Student: I'd like to learn which surface of the target this binder covers, and what makes one version better than another. The target is a luciferase domain-containing protein, and this chain may be only one domain of it. The binder is a 72-residue minibinder.
Target sequence: MLSEPRPGPRPTTSDEGPHRQVDQRAPAALWGELVARVFALDGVVEGISQVSPASSRAVFLADLREELAPERSLAPGQRLEPVHLHGVDDTSLHLVLPPARAAELDRLGWAEPHQYADFGTEVMVYGPRDADELEAVVSVVEESLRFARGLDTRTA
Starting binder sequence: MPSIRLPKHLEEPSPRVKFLLEKALEFIGEDVELITLEQRDNGEAVLFIKVKGKHYIVRTDKDANVIEAEEI

Computed backbone of the complex, before any changes:
């Protein structure tokens, strides 16, 4: 479980228009690898984001279409969407986590609140800068998928 | 003949993705490993590929013409 601070200063982000990462972006090769890793996770199906359809690739769960609670989805009231990935010109992700965990990753510098964080569960996670950060970000995506499935108490 | 190896998440590509891959393979002329691809609303695409162990980005216009190929 990711518990170390992210090295260095926090990336610059913008909320003029879509919430996006504007510097410290993942190198393109690493971004491609992250995308491939995420969509290869068990039970994951790719789709178009229901809340950011112009720019984002959604992570859906093949066997769980209905959210367990509105705060466990980026798209409450629609197909359960726990995670979506931006593009190579941004290299950040939006995802849901338990509120205490979201706050912890924000404090550690890995994430910041979503532009319209309604439940304290929604964060932007910064793109990975190297192989160690790639593993860290994949781990956070897995945490988000467990949260979406109601399995967030199993990580002890 | 050159071929394309597909990643797990794109093993059943759409007709549009098949077309993009065909045009990229014609342009490269060598065996390609596809890592992933992005499709933009305007019809442009970005392909993340490996050729002979090196990583490249290939960008296409809305008609799948390759407009840029760059080692990354």
């Amino acid at each position: 479980m990711l518990s170390e601070p992210r090295p260095g200063p926090r990336p610059t982000t913008s909320d003029e228009g879509p919430h996006r990462q504007v510097d410290q972006r993942a190198p393109a090769a690493l971004w491609g690898e992250l995308v491939a890793r995420v969509f290869a996770l068990d039970g994951v199906v790719e789709g178009i984001s229901q809340v950011s359809p112009a720019s984002s690739r959604a992570v859906f769960l093949a066997d769980l279409r209905e959210e367990l609670a509105p705060e466990r989805s980026l798209a409450p009231g629609q197909r359960l969407e726990p995670v979506h990935l931006h593009g190579v010109d941004d290299t950040s992700l939006h995802l849901v986590l338990p509120p205490a965990r979201a706050a912890e990753l924000d404090r550690l510098g890995w994430a910041e609140p979503h532009q319209y964080a309604d439940f304290g569960t929604e964060v932007m996670v910064y793109g990975p800068r190297d192989a160690d950060e790639l593993e860290a970000v994949v781990s956070v995506v897995e945490e988000s998928l467990r949260f979406a499935r109601g399995l967030d108490t199993r990580t002890a | 003949m050159p071929s394309i190896r597909l990643p797990k998440h794109l093993e059943e590509p759409s007709p549009r993705v098949k077309f993009l891959l065909e045009k990229a393979l014609e342009f490269i002329g060598e065996d390609v490993e596809l890592i992933t691809l992005e499709q933009r609303d305007n019809g442009e695409a970005v392909l993340f590929i490996k050729v002979k162990g090196k990583h490249y980005i290939v960008r296409t216009d809305k008609d799948a013409n390759v407009i840029e190929a760059e080692e990354i």

Tutor: The binder covers a helical face of the target, from Ala28 to Ala40, plus the nearby loop at Gly87 and Val88 and the strand residues Glu46 and Arg57. That face mixes greasy patches (Ala28, Trp31, Ala36, Phe39) with charges (Glu33, Glu46, Arg57). The binder meets it mainly with its first strand, residues 35 to 40, helped by Phe48 on strand 2, His55 on strand 3 and His9 in a loop. Everything here, structures and outcomes alike, is computed by a model that scores the interface; nothing has been measured, so real binding remains unknown.

Student: The first round tries H9K/I35L/I57Y on the starting design. How does it do?

Tutor: It comes out behind in the prediction, so the start remains the running best. Binder His9 lies against target Ala36 and Phe39; Lys9 instead hydrogen-bonds to the backbone of Phe39, Leu41 and Val44. Leu35 touches Glu33 and Ala36 as well as Ile35's partner, Gly32, while residue 57 only grazes the target either way. The contacts look richer, so they don't explain the loss.

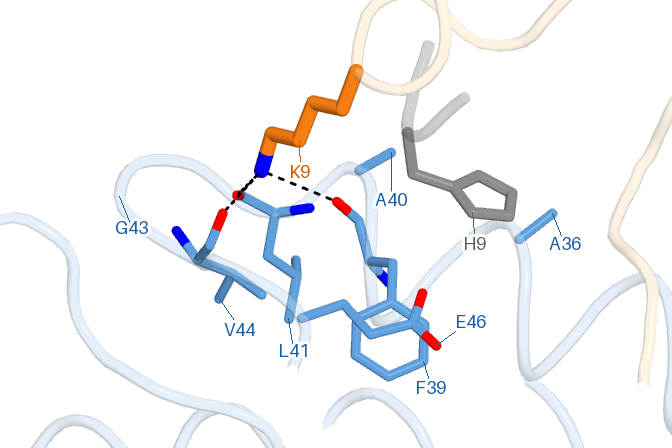
Close-up of H9K, with the old side chain gray, the new one orange and target residues including Phe39, Leu41 and Val44 blue. The close-ups each come from a single predicted structure, whose polar contacts are dashed; the discussion ignores those that don't recur across predictions.

Student: Next is I35Y/D41A/F48L, again on the start. What happens?

Tutor: This round is predicted to destabilize the complex by a large margin, and the start stands. Binder Phe48 sits against target Ala28, Trp31, Gly32 and Val88; Leu48 keeps only Gly32 and Val88. Tyr35 still reaches Gly32 and adds Glu33, while Ala41 loses Asp41's touch on Ala54. A likely factor is the smaller, non-aromatic side chain at 48, though three changes came together.

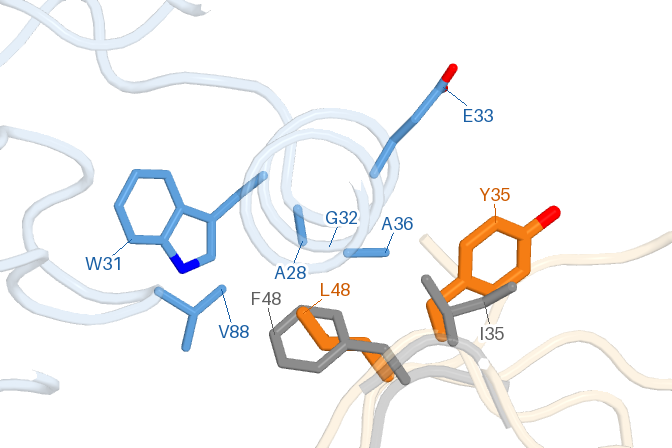
Close-up of F48L and I35Y, with target residues including Trp31, Gly32, Glu33 and Val88.

Student: What about I35T/E38L/I72T?

Tutor: The calculation strongly disfavors it, so nothing is carried forward. Binder Glu38, on strand 1, hydrogen-bonds to target Trp31 and to the backbone of Val88. Leu38 still touches both residues but can make neither bond with its side chain. Thr35 only skims Ala36, and Thr72, near the binder's end, drops Ala28 and Ala29. Losing polar partners at 38 may be part of the cost, but the round can't separate it from the other two changes.

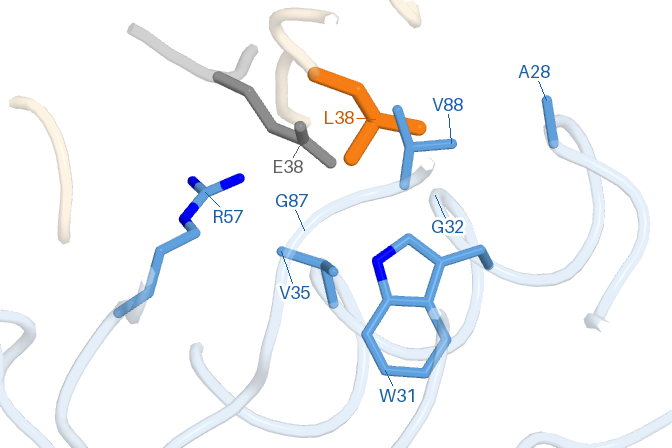
Close-up of E38L, with target residues including Trp31, Gly87 and Val88.

Student: And L37Q/D41F/I72V?

Tutor: No real difference is predicted, and the running best stays as it was. Binder residue 37 meets target Arg57 through its backbone, and that hydrogen bond survives the switch to Gln. Val72 still rests on Ala28 and Ala29, and Phe41 just brushes Ala54. The level result plausibly reflects how little the main contacts move.

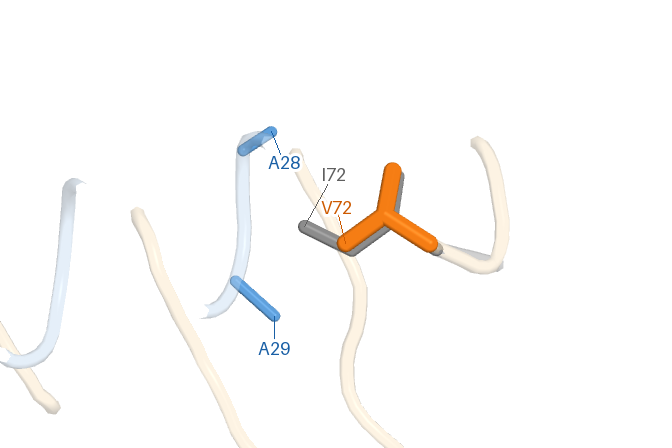
Close-up of I72V, with target residues Ala28 and Ala29.

Student: Now I35K/E38Q/D41S. Does polarity on strand 1 help?

Tutor: Binding is predicted to diminish greatly, so the start is kept. The model can't place this variant reliably, which leaves no new contacts to read. What is at stake is clear, though: Ile35's contact with target Gly32, Glu38's bonds to Trp31 and the Val88 backbone, and Asp41's touch on Ala54. Gln38 is polar but has no charge, and Lys35 puts a charge where a greasy side chain sat; either could contribute.

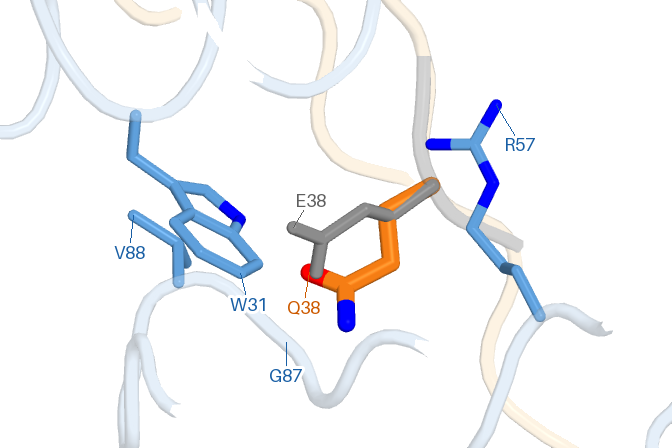
Close-up of E38Q laid onto the earlier design's pose, with target residues Trp31, Arg57, Gly87 and Val88.

Student: The next round is R40F/D41V/F48L. How does it fare?

Tutor: Far behind in the prediction; the start holds. Binder Arg40, at the end of strand 1, forms a salt bridge with target Asp89. Phe40 cannot, though the binder's Arg59 picks up that partner. Leu48 now only skims Ala28 and Gly32, losing Trp31 and Val88. Since the Asp89 bridge is replaced, the shrunken contact at 48 is the more visible loss, but that remains an inference.

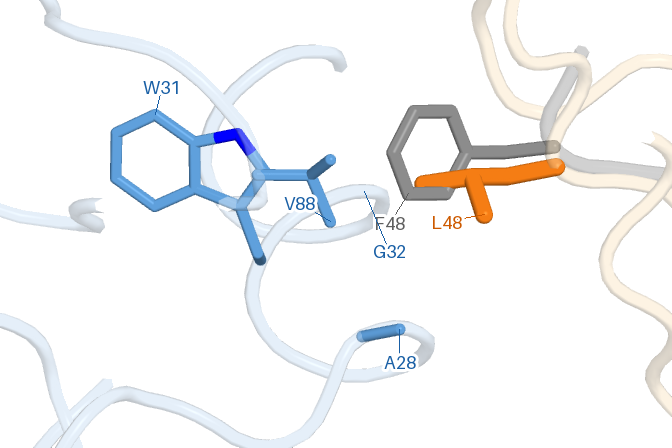
Close-up of F48L, with target residues Ala28, Trp31, Gly32 and Val88.

Student: Then E38W/R40Q/D41G, all at the end of strand 1?

Tutor: The calculation disfavors this one heavily too, and the running best is unchanged. No trustworthy placement emerges, so only the old contacts can be discussed. Trp38 is large and lacks the negative charge of Glu38, which bonds to target Trp31 and the Val88 backbone; Gln40 can't form Arg40's salt bridge with Asp89. Any of the three changes could carry the cost.

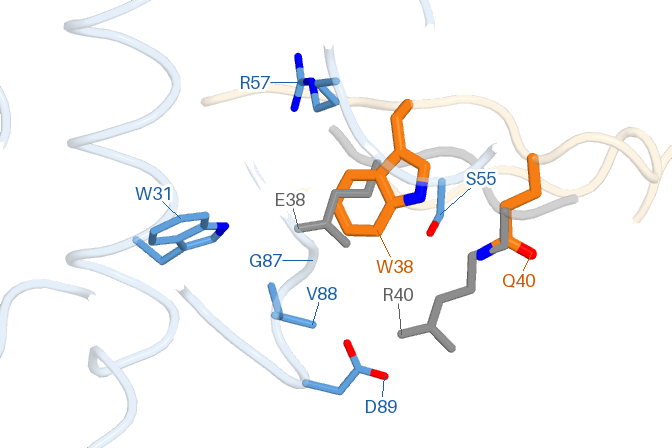
Close-up of E38W and R40Q, with target residues including Trp31, Val88 and Asp89.

Student: What does H9N/L37M/F48I do?

Tutor: It is predicted to weaken the complex severely, so it is dropped. Once more the model finds no dependable arrangement. Ile48 is greasy, like Phe48, but smaller and without the aromatic ring that lies against target Trp31. That may matter, yet Asn9 and Met37 changed at the same time.

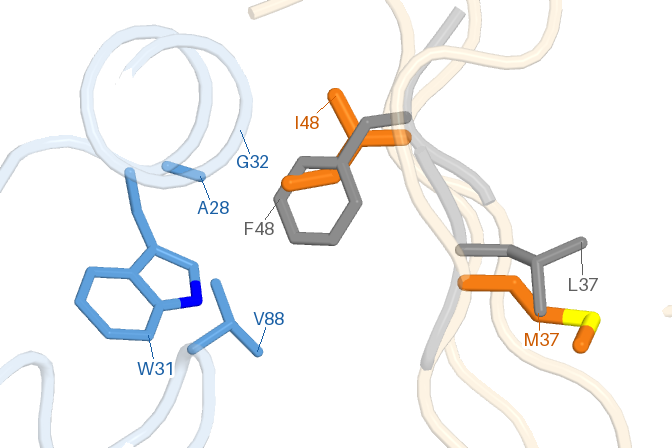
Close-up of F48I and L37M, with target residues Ala28, Trp31, Gly32 and Val88.

Student: How about E22D/R40H/D41E?

Tutor: The prediction calls it a tie, so the start remains the reference. Binder residue 22, on the helix, has no lasting contact before or after. His40 gives up Arg40's salt bridge with target Asp89 and only grazes Ser55, but the binder's Arg59 takes over Asp89. Glu41 keeps its place against Ala54. That substitute bridge may be why little is lost.

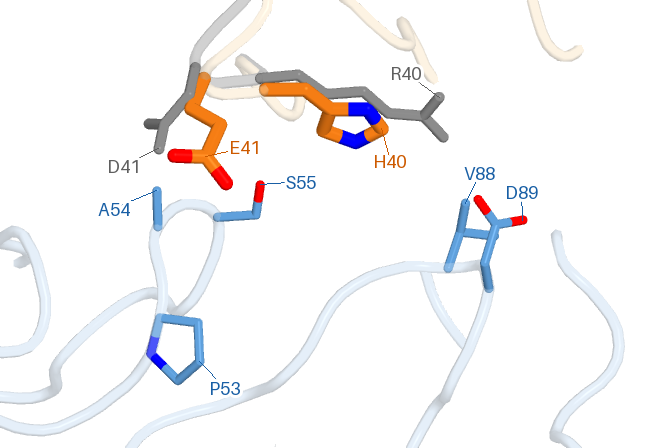
Close-up of D41E and R40H, with target residues including Ala54, Ser55 and Asp89.

Student: And H9F/F19E/D41E?

Tutor: This round comes out behind, and the start stays. Phe9 touches target Ala36 and Phe39, just as His9 did. Residue 19, on the helix, is away from the target in both versions, and Glu41 even gains a hydrogen bond to the backbone of Ala54. The contacts don't account for the drop.

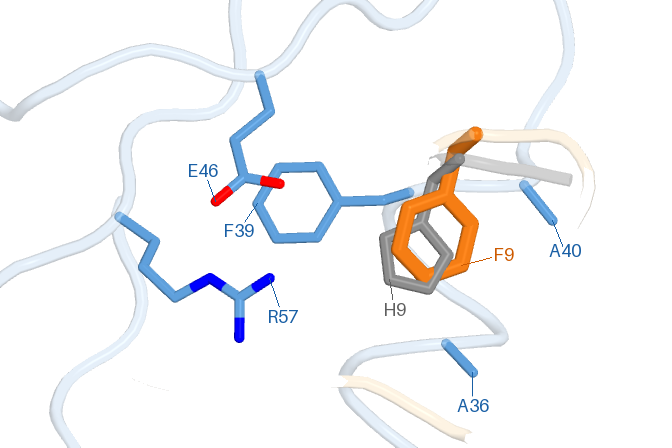
Close-up of H9F, with target residues including Ala36, Phe39 and Glu46.

Student: Next, H9I/D41F/F48R?

Tutor: A large loss is predicted, and nothing carries over. The variant has no reliable pose. Arg48 would bring a positive charge to a spot where Phe48 lies against target Ala28, Trp31, Gly32 and Val88, a poor match for a largely greasy patch. That is a reasonable suspicion rather than proof, with Ile9 and Phe41 in the same round.

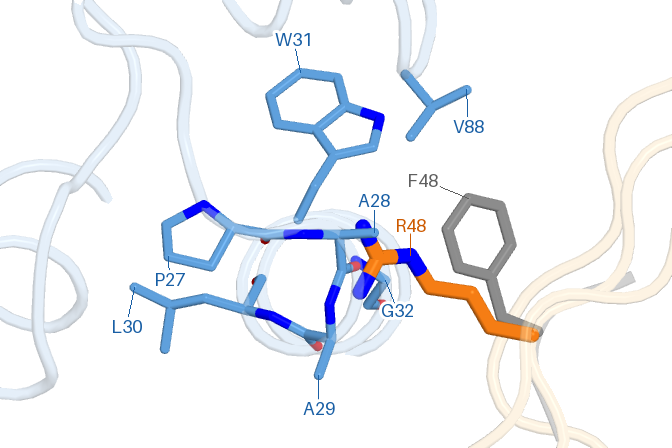
Close-up of F48R laid onto the earlier design's pose, with target residues including Ala28, Trp31 and Val88.

Student: Now a single change, I35L. What does it do alone?

Tutor: It is predicted to boost binding, and it becomes the running best. Ile35 touches only target Gly32; Leu35 reaches Gly32, Glu33 and Ala36. Around it, the binder's Lys50 forms a salt bridge with Glu33 and His55 a hydrogen bond to it, while His9 lets go of Ala36. The wider greasy contact and the new polar partners probably help. It also sheds light on the first round, where this change lost in company with H9K and I57Y: those two, singly or together, seem to have cost more than Leu35 gave.

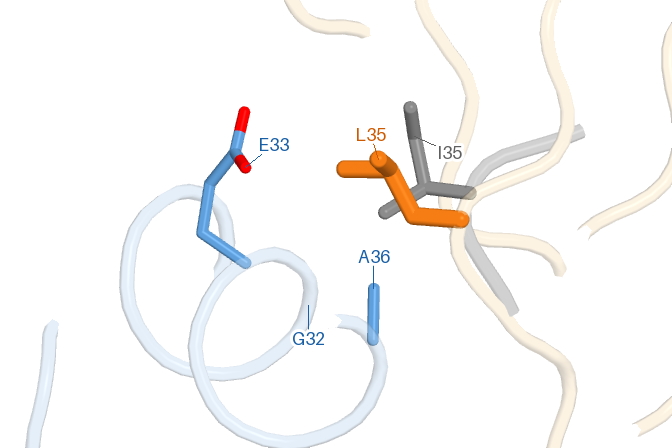
Close-up of I35L, with target residues Gly32, Glu33 and Ala36.

Student: With Leu35 kept, the next round is H9D alone. How does it turn out?

Tutor: The calculation disfavors it, so His9 stays. Asp9 still lies against target Phe39, but its negative charge now sits near Glu46, also negative. Repulsion between like charges is the likely reason, and with only one change made, the loss belongs to it.

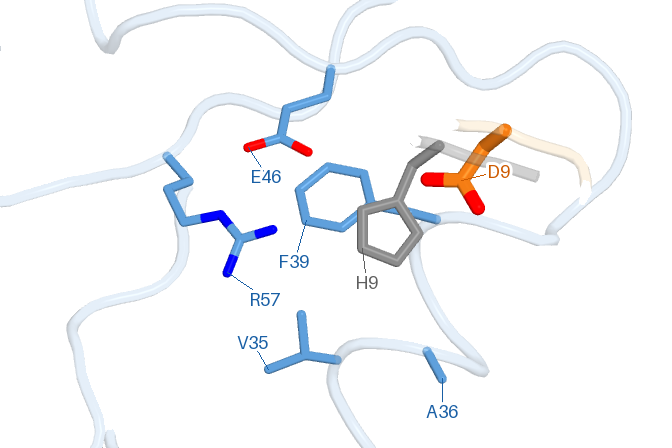
Close-up of H9D, with target residues including Phe39 and Glu46.

Student: What about K8L/H9Q/D41Y?

Tutor: Binding is predicted to diminish, and the running best holds. Lys8, beside His9 in the loop, skims target Phe39, Ala40 and Leu41; Leu8 loses them. Gln9 keeps Phe39, and Tyr41 settles more firmly on Ala54. Losing the light touch at 8 may count, but the contacts give no clear verdict.

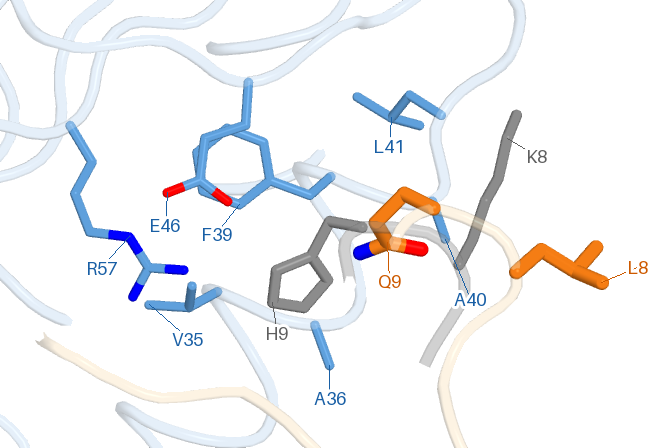
Close-up of H9Q and K8L, with target residues including Phe39, Ala40 and Leu41.

Student: And L35P/K50E/I57M?

Tutor: Far behind in the prediction, so Leu35 and Lys50 are kept. The model has no settled pose to offer. Lys50, on strand 2, pairs with target Glu33; Glu50 would set negative against negative. That charge reversal is a plausible cause, though Pro35 also replaces the side chain that touches Gly32, Glu33 and Ala36.

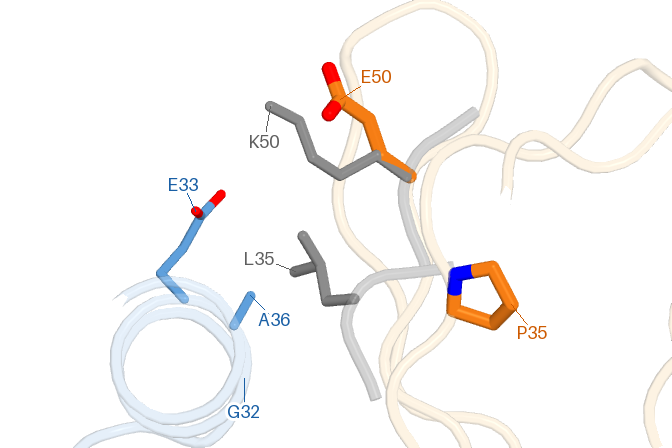
Close-up of L35P and K50E laid onto the earlier design's pose, with target residues Gly32, Glu33 and Ala36.

Student: Next comes M1G/F19E/R40Y.

Tutor: This one is favored by the calculation, and all three changes join the running best. Residues 1 and 19 have no steady contact with the target before or after. Tyr40 trades Arg40's salt bridge with target Asp89 for a light touch on Val88. The contacts don't explain the gain, and no single change can claim it; F19E also appeared in a losing round.

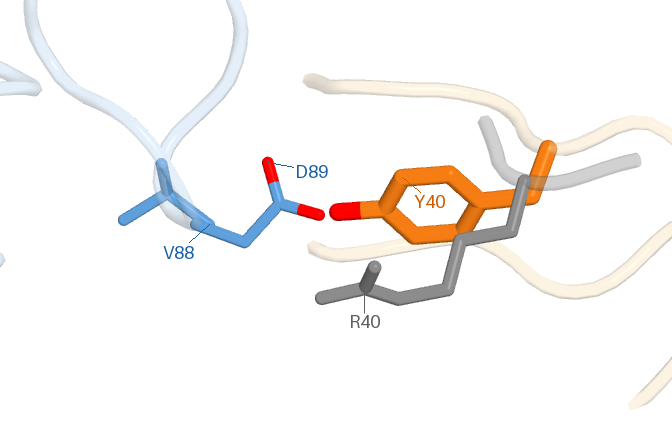
Close-up of R40Y, with target residues Val88 and Asp89.

Student: On that new design, what does H9N/L35E/I72M do?

Tutor: It is predicted to destabilize the complex badly, so it is set aside. The pose is too uncertain to read. Glu35 would place a negative charge where Leu35 lies close to target Glu33, which could well hurt. Asn9 and Met72 remain possible contributors.

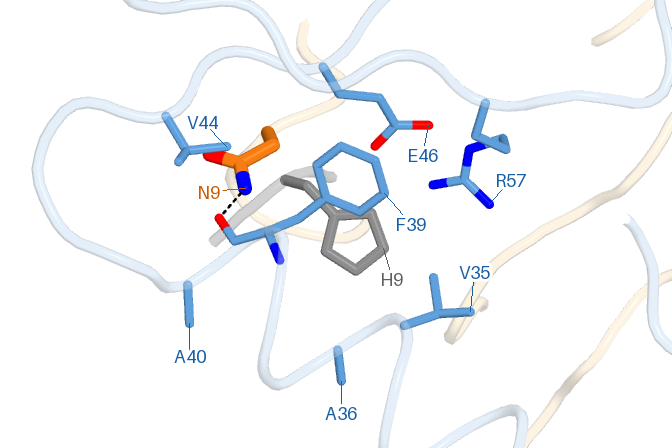
Close-up of H9N, with target residues including Phe39, Val44 and Glu46.

Student: And L37A/Y40L/K50R?

Tutor: A heavy loss is predicted, and the running best stays. Yet Ala37 keeps the backbone hydrogen bond to target Arg57, and Arg50 keeps the salt bridge with Glu33. Only Tyr40's faint touch on Val88 disappears with Leu40. The contacts don't explain so large a drop.

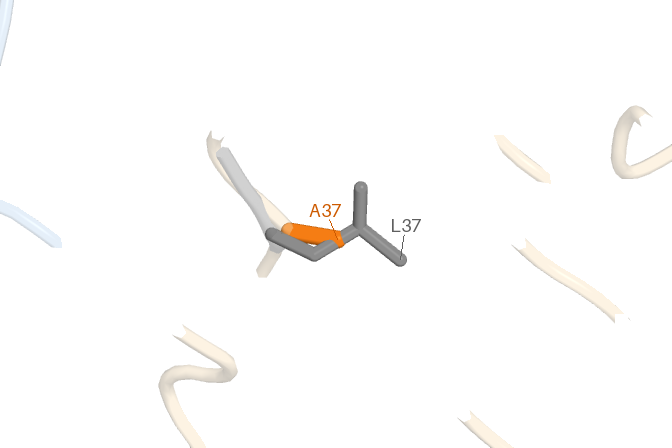
Close-up of L37A, with no target residue near enough to be drawn.

Student: Now L20I/V46I/I72S?

Tutor: It comes out ahead, and all three changes are carried forward. Residue 20, on the helix, stays clear of the target. Ile46, on strand 2, now grazes target Val88, while Ser72 holds Ala28 and Ala29 more loosely than Ile72 did. With one contact slightly up and another down, the source of the gain is unclear.

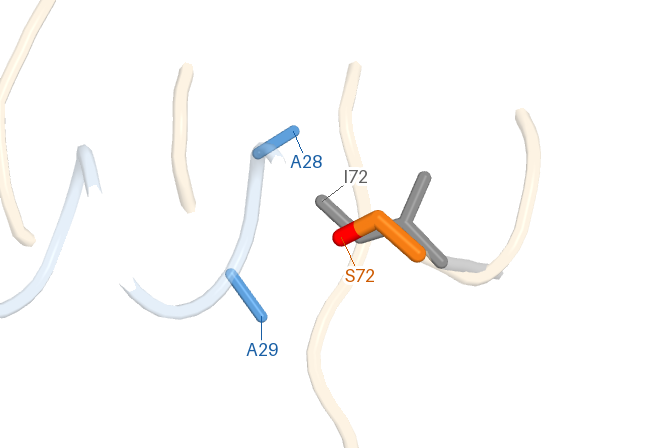
Close-up of I72S, with target residues Ala28 and Ala29.

Student: So which design is best overall?

Tutor: The one just reached. It is the start plus M1G/F19E/L20I/I35L/R40Y/V46I/I72S, and it is predicted to bind far better than the start.
Final binder sequence: GPSIRLPKHLEEPSPRVKEILEKALEFIGEDVELLTLEQYDNGEAILFIKVKGKHYIVRTDKDANVIEAEES

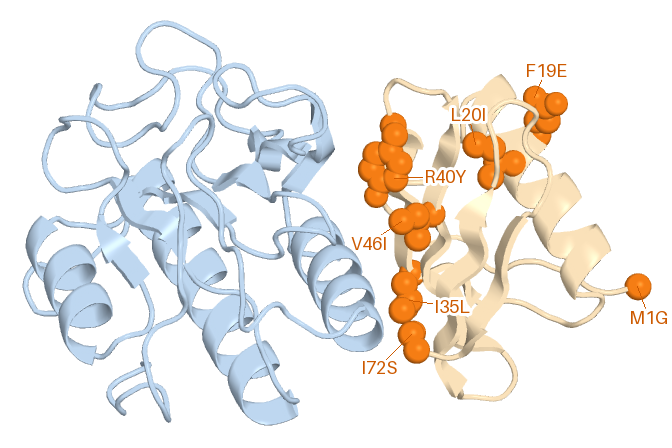
The whole final complex, target pale blue and binder pale orange, with the side chains that differ from the start as orange spheres.

Student: What, then, does this target want from a binder?

Tutor: The predictions favor a greasy side chain at binder position 35, and Leu above all: it is the one gain isolated to a single change, touching target Gly32, Glu33 and Ala36. Tyr, Thr, Lys, Pro and Glu there appear only in rounds that lose heavily, always with other changes.

At 48, they favor keeping the large aromatic Phe against Ala28, Trp31, Gly32 and Val88. Leu, Ile and Arg all sit in heavily losing rounds, though never alone. At 38, Glu bonds to Trp31 and the Val88 backbone, and Leu, Gln and Trp fare badly under the same caveat.

Near Glu33, a positive charge at 50 makes sense. Lys serves in the final design; Arg keeps the salt bridge but was tried only in a losing round, so it remains unsettled. His55 also bonds to Glu33, and Thr36 to Arg57, but neither was ever varied.

At 9, His outlasts every replacement tried. Only Asp was tested alone, and the advice there is firmest: avoid a negative charge near Glu46.

Other places look more forgiving. Position 37 reaches Arg57 through its backbone, and Gln there came in a level round, though Met and Ala came in poor ones. Positions 40, 41 and 72 each accept some substitutions without a predicted loss, so their contacts seem less critical. Finally, more contacts don't guarantee a better prediction, and a change tested alone teaches more than one tested in company.